Mutating a nanobody against a threonine/serine exporter family protein

The target is a threonine/serine exporter family protein from Enterocloster aldenensis.

Target sequence: MEVSRYLDLFVDIGQAMLEAGAGIHRVEDTIYRLCGAYGLGRADIFAIRSLILVTIREDTGKSYTDSRRIYGIGTNMARLEELNALSRYICRERPEAAEIDSEKGRMRGEEDEGKI

Starting nanobody, numbered sequentially along the chain: EVQLVESGGGLVQPGGSLRLSCAASGSLSSFNAVAWYRQAPGKGRELVAGILKSGATAYADSVKGRFTISRDNAKNTLYLQMNSLRPEDTAVYYCAFRRTVYGEGITTDYWGQGTLVTVSS

In silico complex, binder last:
């Protein structure tokens, strides 16, 4: 399992939630639950309005750290609902990283244009 | 109740150094993250540096390479070593300790009273 790849995807979700206006505790809890669902190891998470910092420690003793600067926070309830639903789906079904990447792409609001 | 006391602030010339300390009445190991913030006159409070329970750190871009955050769990003390100080580093510096109960949705921040750092010639 590529711990760093999954961590990156989960912090992307947390970042998107924070940018959409989620409360800090919800962002930290979501990342924690996603990491737990995939057995990534012990997670320590620090989120504030300007930063997300996460460390995973594997049973092997190896550590992974991801840090994201947050430059803007808005309010987008529809997107927040989609991200919450995505996180619950991921925790329940535990899809492969490629599927998680695909779901993030779809959430960018692309429509079925068919004409291009 | 957790009490936090900052110290080490003062007046220093540009290019100088200071070390800030933040002593806690409780065990540092009970906090998920600890951090230094600062607030310059007329500005909002901003993160300077944070350190996780794991030891992982993050720094504001404006201080990276000049400031070092560290913690001493045995002494229940958080430190900020500030080198190559500039006039724009002038601010009241606050320590903050965060306790999070993951899965419960509980996050509590504890704040010190602040210590003034003035960098001027």

All structures and binding outcomes here are computed predictions, not measurements.

The first candidate carries T100V in CDR3, where the binder's Thr100 hydrogen bonds to the target's Glu28. The mutation is computed to be unfavorable. Val100 makes no lasting contact, although the binder's Thr107 picks up a hydrogen bond to Glu28. Valine is close to threonine in shape, so the missing hydroxyl is the likely cost. The starting design remains the best so far.

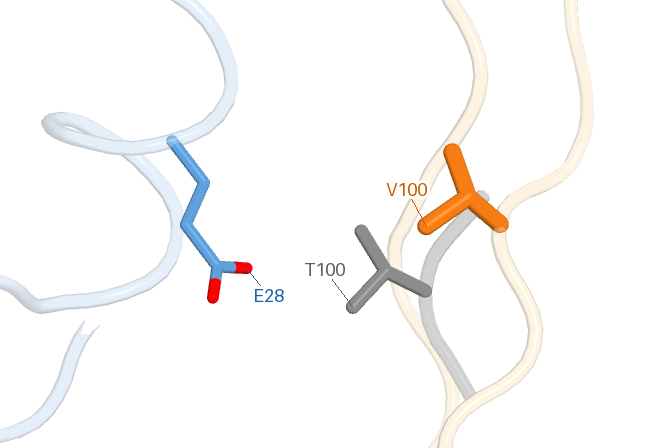
T100V beside target Glu28, with the old side chain in gray, the new one in orange and the target in blue. Each close-up shows one of several predicted models, with close polar atoms joined by dashes; the text counts only contacts that most of the models share.

R98K and Y102M come together in CDR3. Arg98 forms a salt bridge with target Glu28, rests against Phe46 and hydrogen bonds to the backbone of Ala47. Tyr102 lies against target Tyr32 and Ile45 and hydrogen bonds to the Ile45 backbone. This pair is computed to be strongly unfavorable and is dropped. No reliable bound arrangement emerges. Lysine keeps the charge but lacks arginine's flat, branched tip, while methionine lacks tyrosine's ring and hydroxyl, and either loss could matter.

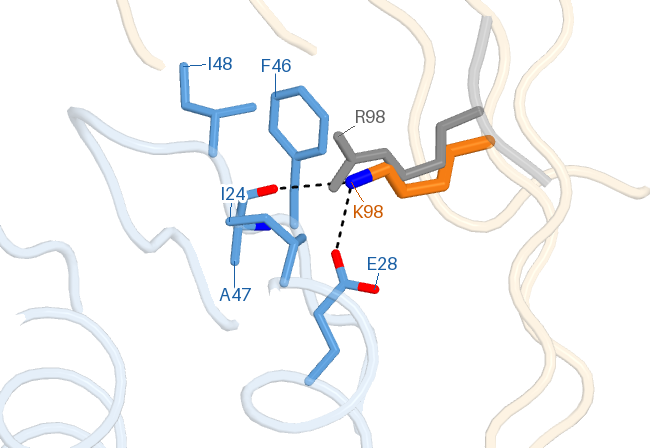
R98K with target Ile24, Glu28, Phe46, Ala47 and Ile48.

A33R replaces a CDR1 alanine that sits against the target's Phe46. The computed effect is highly unfavorable, so Ala33 stays. The nanobody can no longer be placed with confidence, probably because a long, charged side chain fits poorly where a methyl group meets an aromatic ring.

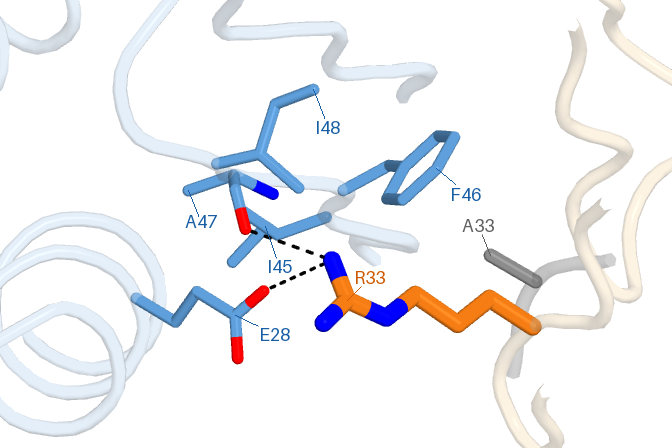
A33R with target Glu28 and the stretch from Ile45 to Ile48.

Y102R changes the tyrosine that touches target Tyr32 and Ile45 and bonds to the latter's backbone. It is computed to be unfavorable by a wide margin and is set aside. The binding geometry becomes uncertain. Arginine can donate hydrogen bonds, but a flexible, charged chain is likely a poor substitute for a ring on this largely nonpolar patch.

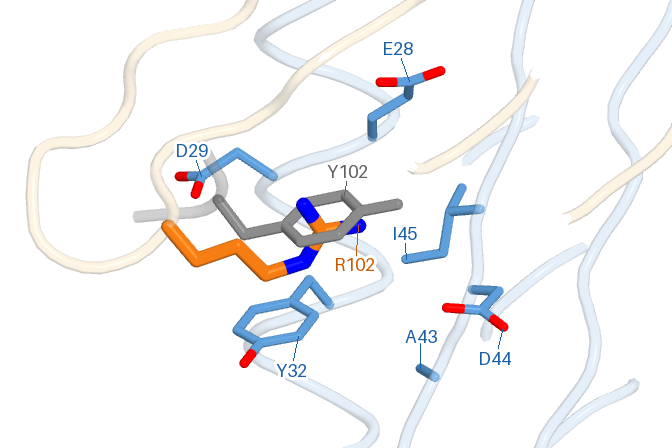
Y102R among target residues including Tyr32, Asp44 and Ile45.

The next candidate combines V34H in CDR1 with K53R in CDR2. Val34 has no persistent target contact, and Lys53 only grazes the target's Asp44. The combination is computed to be favorable and becomes the best design so far, so both mutations carry forward. Arg53 forms a salt bridge with Asp44, and the binder's Asn32 gains a hydrogen bond to the backbone of target Ile45. His34 still makes no lasting contact. Arginine's ability to pair with a carboxylate is the most visible explanation, though an indirect contribution from His34 cannot be excluded.

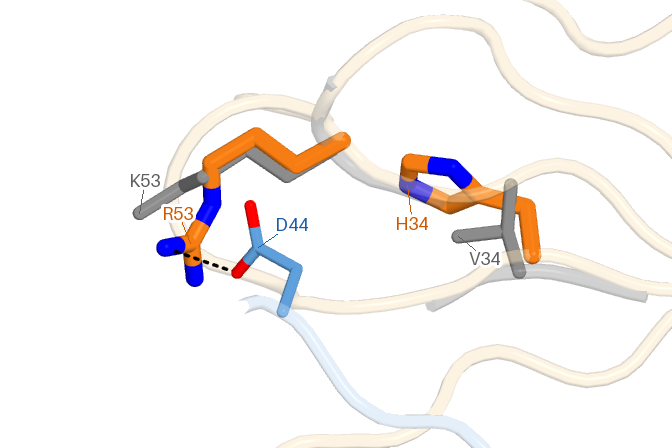
K53R and V34H, shown with target Asp44.

On this background, G103V alters a CDR3 glycine whose backbone hydrogen bonds to target Asp29. The result is computed to be strongly unfavorable, and the glycine is kept. Val103 loses that bond and only brushes target Arg33, while the binder's Lys64 ends up near the like charge of target Arg69. A branched side chain may prevent the loop from taking the shape that presents its backbone to Asp29.

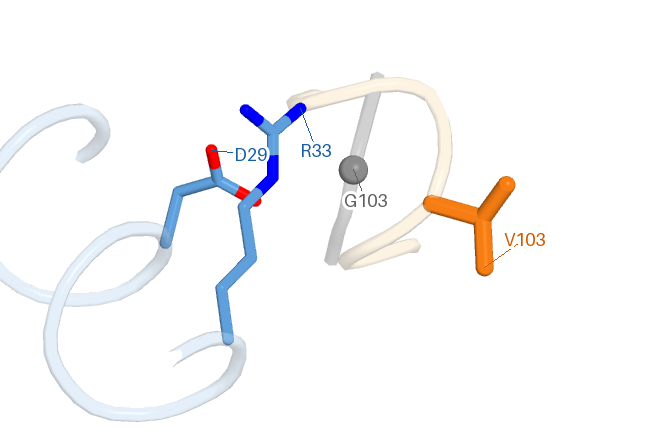
G103V with target Asp29 and Arg33.

Y102M now appears alone, replacing the ring that lies on target Tyr32 and Ile45. It is computed to be unfavorable relative to the best design so far, which stands. Met102 still touches both residues, but the hydrogen bond to the Ile45 backbone is gone. Nonpolar contact thus seems to supply only part of what tyrosine offers.

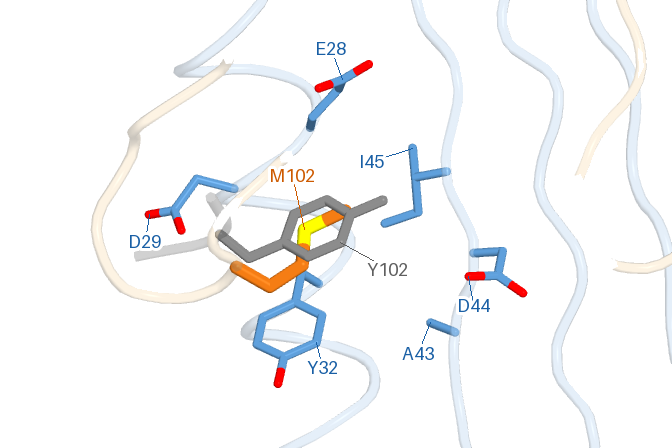
Y102M with nearby target residues, including Tyr32 and Ile45.

R98H is paired with T107N. Arg98 engages target Glu28, Phe46 and Ala47, whereas Thr107, also in CDR3, only skims His25 and Glu28 on the target helix. Together the mutations are computed to be unfavorable, and neither is kept. His98 stays against Phe46 but loses the salt bridge and the bond to Ala47, and the binder's Asn32 loses its backbone bond to target Ile45. Asn107 touches His25 and hydrogen bonds to it, a gain that apparently does not cover the losses.

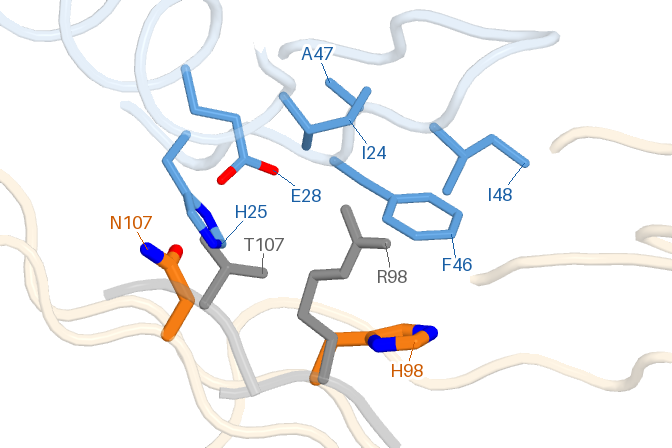
R98H and T107N with target residues including His25, Glu28, Phe46 and Ala47.

Another candidate carries A56S and T100R. Ala56 in CDR2 lightly touches target Leu53, Thr55 and Thr65, and Thr100 hydrogen bonds to target Glu28. The computed outcome is unfavorable, leaving the best design so far unchanged. Ser56 hydrogen bonds to both target threonines, and Arg100 bonds to target His25 and forms salt bridges with Glu28 and Asp29. The bond from binder Asn32 to target Ile45 disappears, but the otherwise richer contacts do not explain the result.

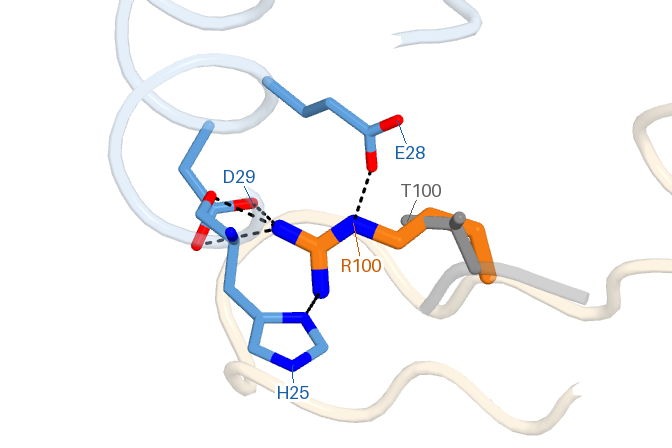
T100R with target His25, Glu28 and Asp29.

L52G is combined with Y102M. Leu52 in CDR2 lies across the target's strand residues Asp44, Phe46, Leu53 and Val54, while Tyr102 meets target Tyr32 and Ile45. This candidate is computed to be very unfavorable and is discarded. It yields no dependable complex. Since Y102M alone costs less, removing the leucine side chain probably adds damage by leaving a gap over the strands.

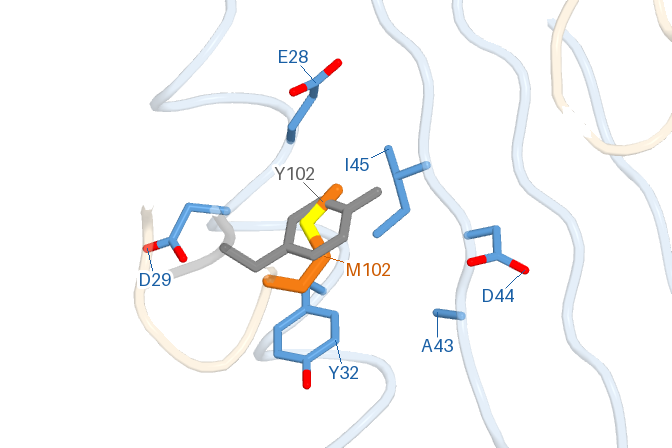
Y102M near target Glu28, Tyr32, Asp44 and Ile45.

N32Q and L52G change the CDR1 asparagine that bonds to the backbone of target Ile45 and the leucine that covers target Phe46 and its neighbors. A large unfavorable effect is computed, and both are dropped. The bound position is unresolved. Lost leucine packing is again a plausible cause, although the longer glutamine could also misplace its amide.

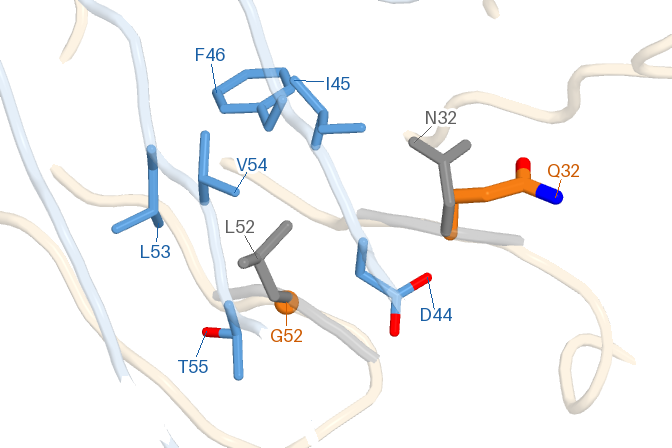
L52G and N32Q laid onto the earlier design's pose, with target Asp44 to Phe46 and Leu53 to Thr55.

A58V comes with E104A. Ala58 in CDR2 contacts target Leu51, and Glu104 in CDR3 has only a glancing contact with target Asp29. The pair is computed to be about neutral and is not carried forward. Val58 reaches target Leu53 as well as Leu51, while Ala104 remains at the fringe of Asp29. Both positions may be tolerant, unless the effects cancel.

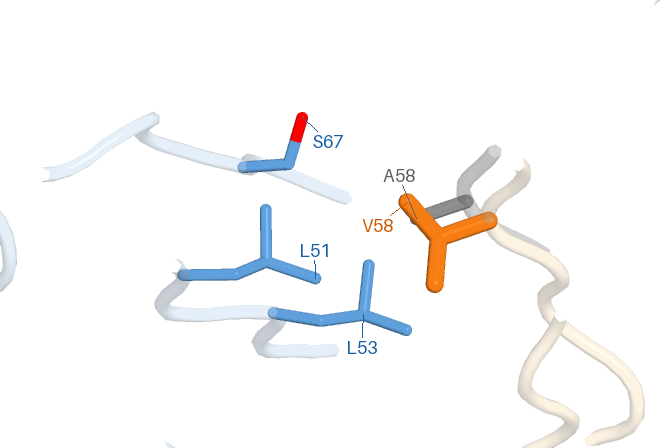
A58V with target Leu51, Leu53 and Ser67.

R98L replaces the arginine that links target Glu28, Phe46 and the Ala47 backbone. On its own, this mutation is computed to be strongly unfavorable, so Arg98 stays. No trustworthy placement is found. Leucine could offer nonpolar contact, but its side chain can form neither a salt bridge nor a hydrogen bond, which suggests that arginine's polar tip is central here.

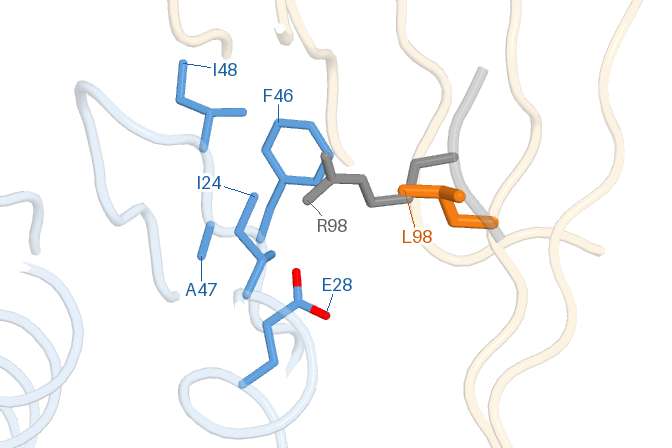
R98L with target Ile24, Glu28 and Phe46 to Ile48.

H34M and L52P alter a histidine with no lasting target contact and the leucine lying on the target's strands around Phe46. They are computed to be highly unfavorable and are not retained. The model cannot settle on a complex. Proline has less reach than leucine and restricts the backbone, so it may disturb both packing and CDR2 shape. The share due to Met34 is unknown.

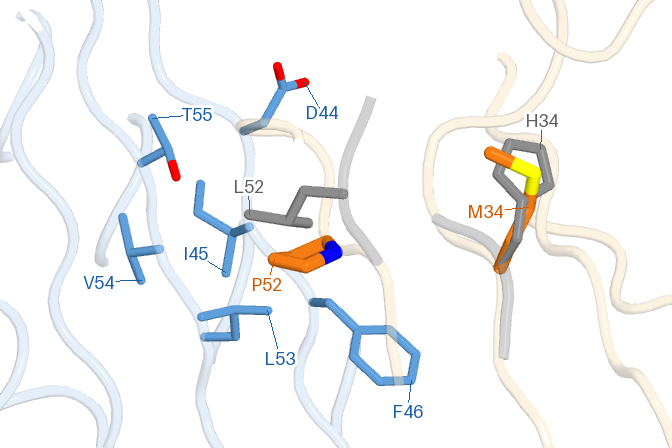
L52P and H34M laid onto the earlier design's pose, with target residues including Asp44, Phe46, Leu53 and Val54.

G103E returns to the glycine whose backbone bonds to target Asp29. Glutamate here is computed to be unfavorable, and Gly103 remains. Glu103 leans on target Tyr32 and hydrogen bonds to it, but the Asp29 bond is lost, as it is with valine. The new contact may explain why glutamate does less harm than valine.

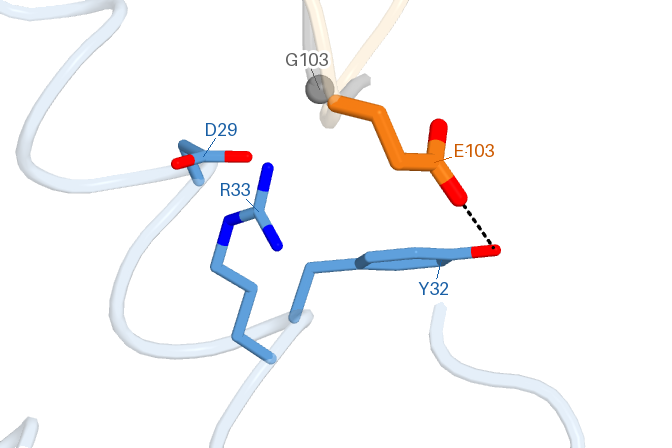
G103E with target Asp29, Tyr32 and Arg33.

A33M and E104D change the alanine against target Phe46 and the glutamate at the edge of target Asp29. The candidate is computed to be unfavorable and is set aside. Met33 still touches Phe46, but the binder's Leu52 no longer does. Asp104 grazes target Arg33, binder Asp61 gains packing against target Arg69, and the backbone of binder Gly105 bonds to target His25. Methionine may crowd Leu52 away from Phe46, though its effect is not isolated.

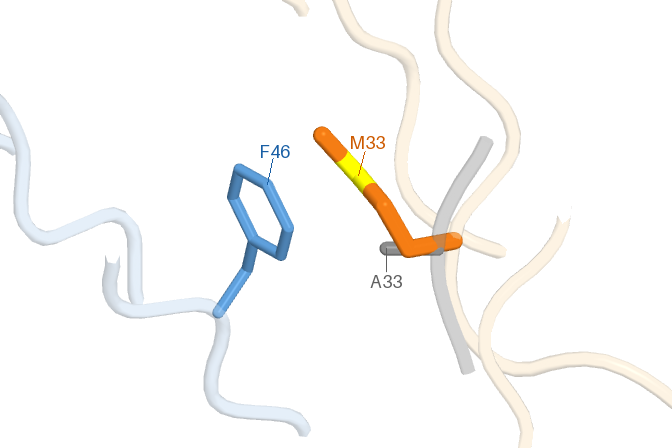
A33M beside target Phe46.

L52A is paired with G105Y. Leu52 covers target Asp44, Phe46, Leu53 and Val54, and the backbone of Gly105 in CDR3 hydrogen bonds to target Asp29. The computed result is strongly unfavorable, so neither is adopted. The complex is too uncertain to read contacts from. Alanine may leave the strands uncovered, tyrosine may distort the loop, or both.

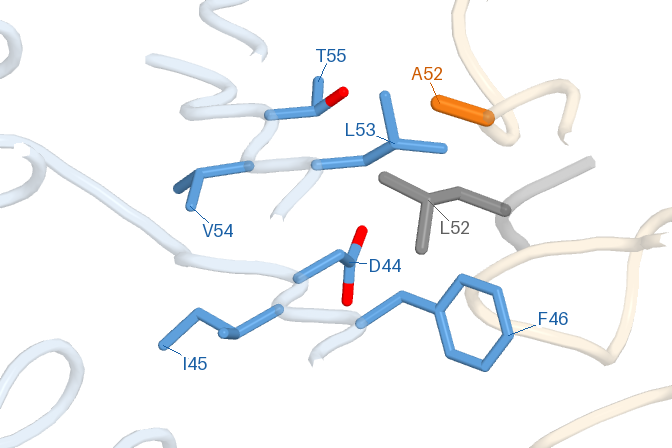
L52A with target Asp44 to Phe46 and Leu53 to Thr55.

R53D and S54T fall side by side in CDR2. Arg53 makes the salt bridge to target Asp44, and Ser54 touches and hydrogen bonds to target Thr55. This pair is computed to be very unfavorable and is dropped. No convincing bound arrangement remains. Repulsion between the new aspartate and Asp44 is a likely cause, although threonine's extra methyl group could contribute.

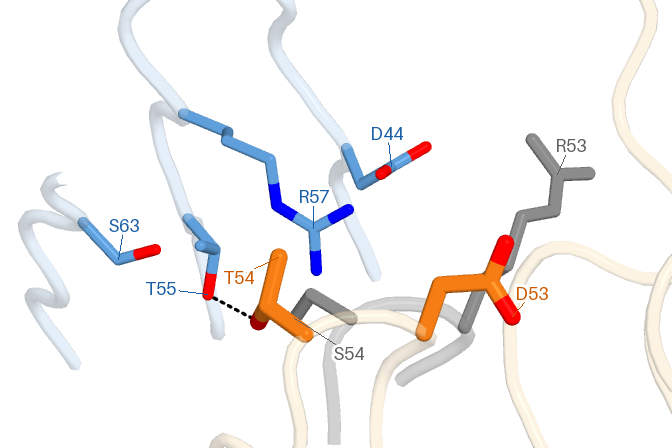
S54T and R53D with target Asp44, Thr55, Arg57 and Ser63.

T107L replaces the CDR3 threonine that only skims target His25 and Glu28. The mutation is computed to be favorable and is carried forward. Leu107 settles against target Ile24 and His25. Binder Leu52 gains contact with target Ile45 and binder Tyr102 with target Glu28, while binder Asn32 loses its bond to the Ile45 backbone. The longer nonpolar side chain probably covers a part of the helix that threonine hardly reaches.

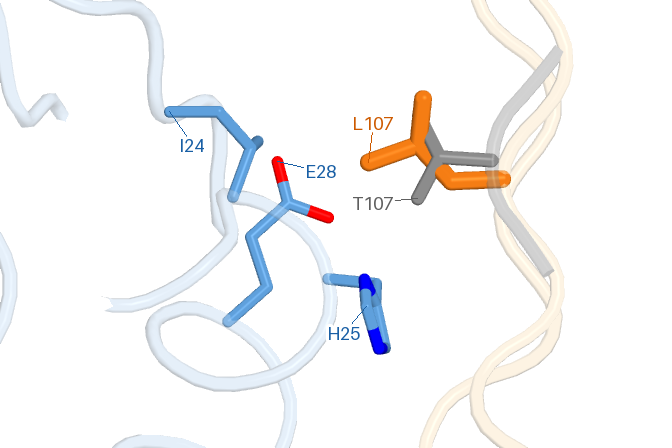
T107L with target Ile24, His25 and Glu28.

The best design overall carries V34H, K53R and T107L. It is computed to be far more favorable than the start, and its predicted interface is moderately confident.

Final sequence: EVQLVESGGGLVQPGGSLRLSCAASGSLSSFNAHAWYRQAPGKGRELVAGILRSGATAYADSVKGRFTISRDNAKNTLYLQMNSLRPEDTAVYYCAFRRTVYGEGILTDYWGQGTLVTVSS

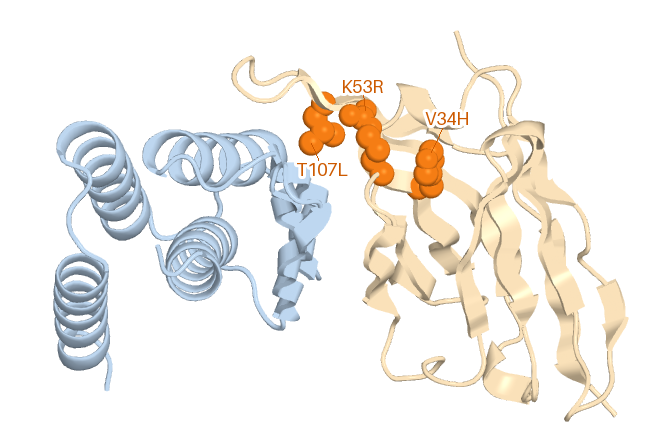
The whole final complex, with the target in pale blue, the binder in pale orange and the side chains changed by V34H, K53R and T107L as orange spheres.

Against the target's strands, the predictions favor a close fit around Phe46, made by the binder's small Ala33, nonpolar Leu52 and Arg98, which also ties target Glu28 to the Ala47 backbone. They favor arginine at binder position 53, facing target Asp44, although it arrives together with His34. Around this core, binder Ser54 bonds to target Thr55, binder Ala58 meets target Leu51 and Leu53, and the framework residues Leu47 and Asp61 engage target Ile48 and Arg69, respectively.

Along the target's helix, the predictions favor a CDR3 that offers a small hydroxyl side chain at 100 for Glu28, a tyrosine at 102 between Tyr32 and the strand residue Ile45, and a leucine at 107 for Ile24 and His25. Glycines at 103 and 105 present their backbone to target Asp29, with the clearer evidence at 103.

The binder changes to avoid, by these predictions, are bulk at 33, a side chain at 103, and replacement of Arg98 or Tyr102. Shrinking Leu52, putting proline there or placing an acid at 53 also looks costly, though each is seen only alongside another mutation. Added polar contacts do not by themselves ensure better predicted binding, and the favored candidates build on lightly engaged positions while leaving the core intact.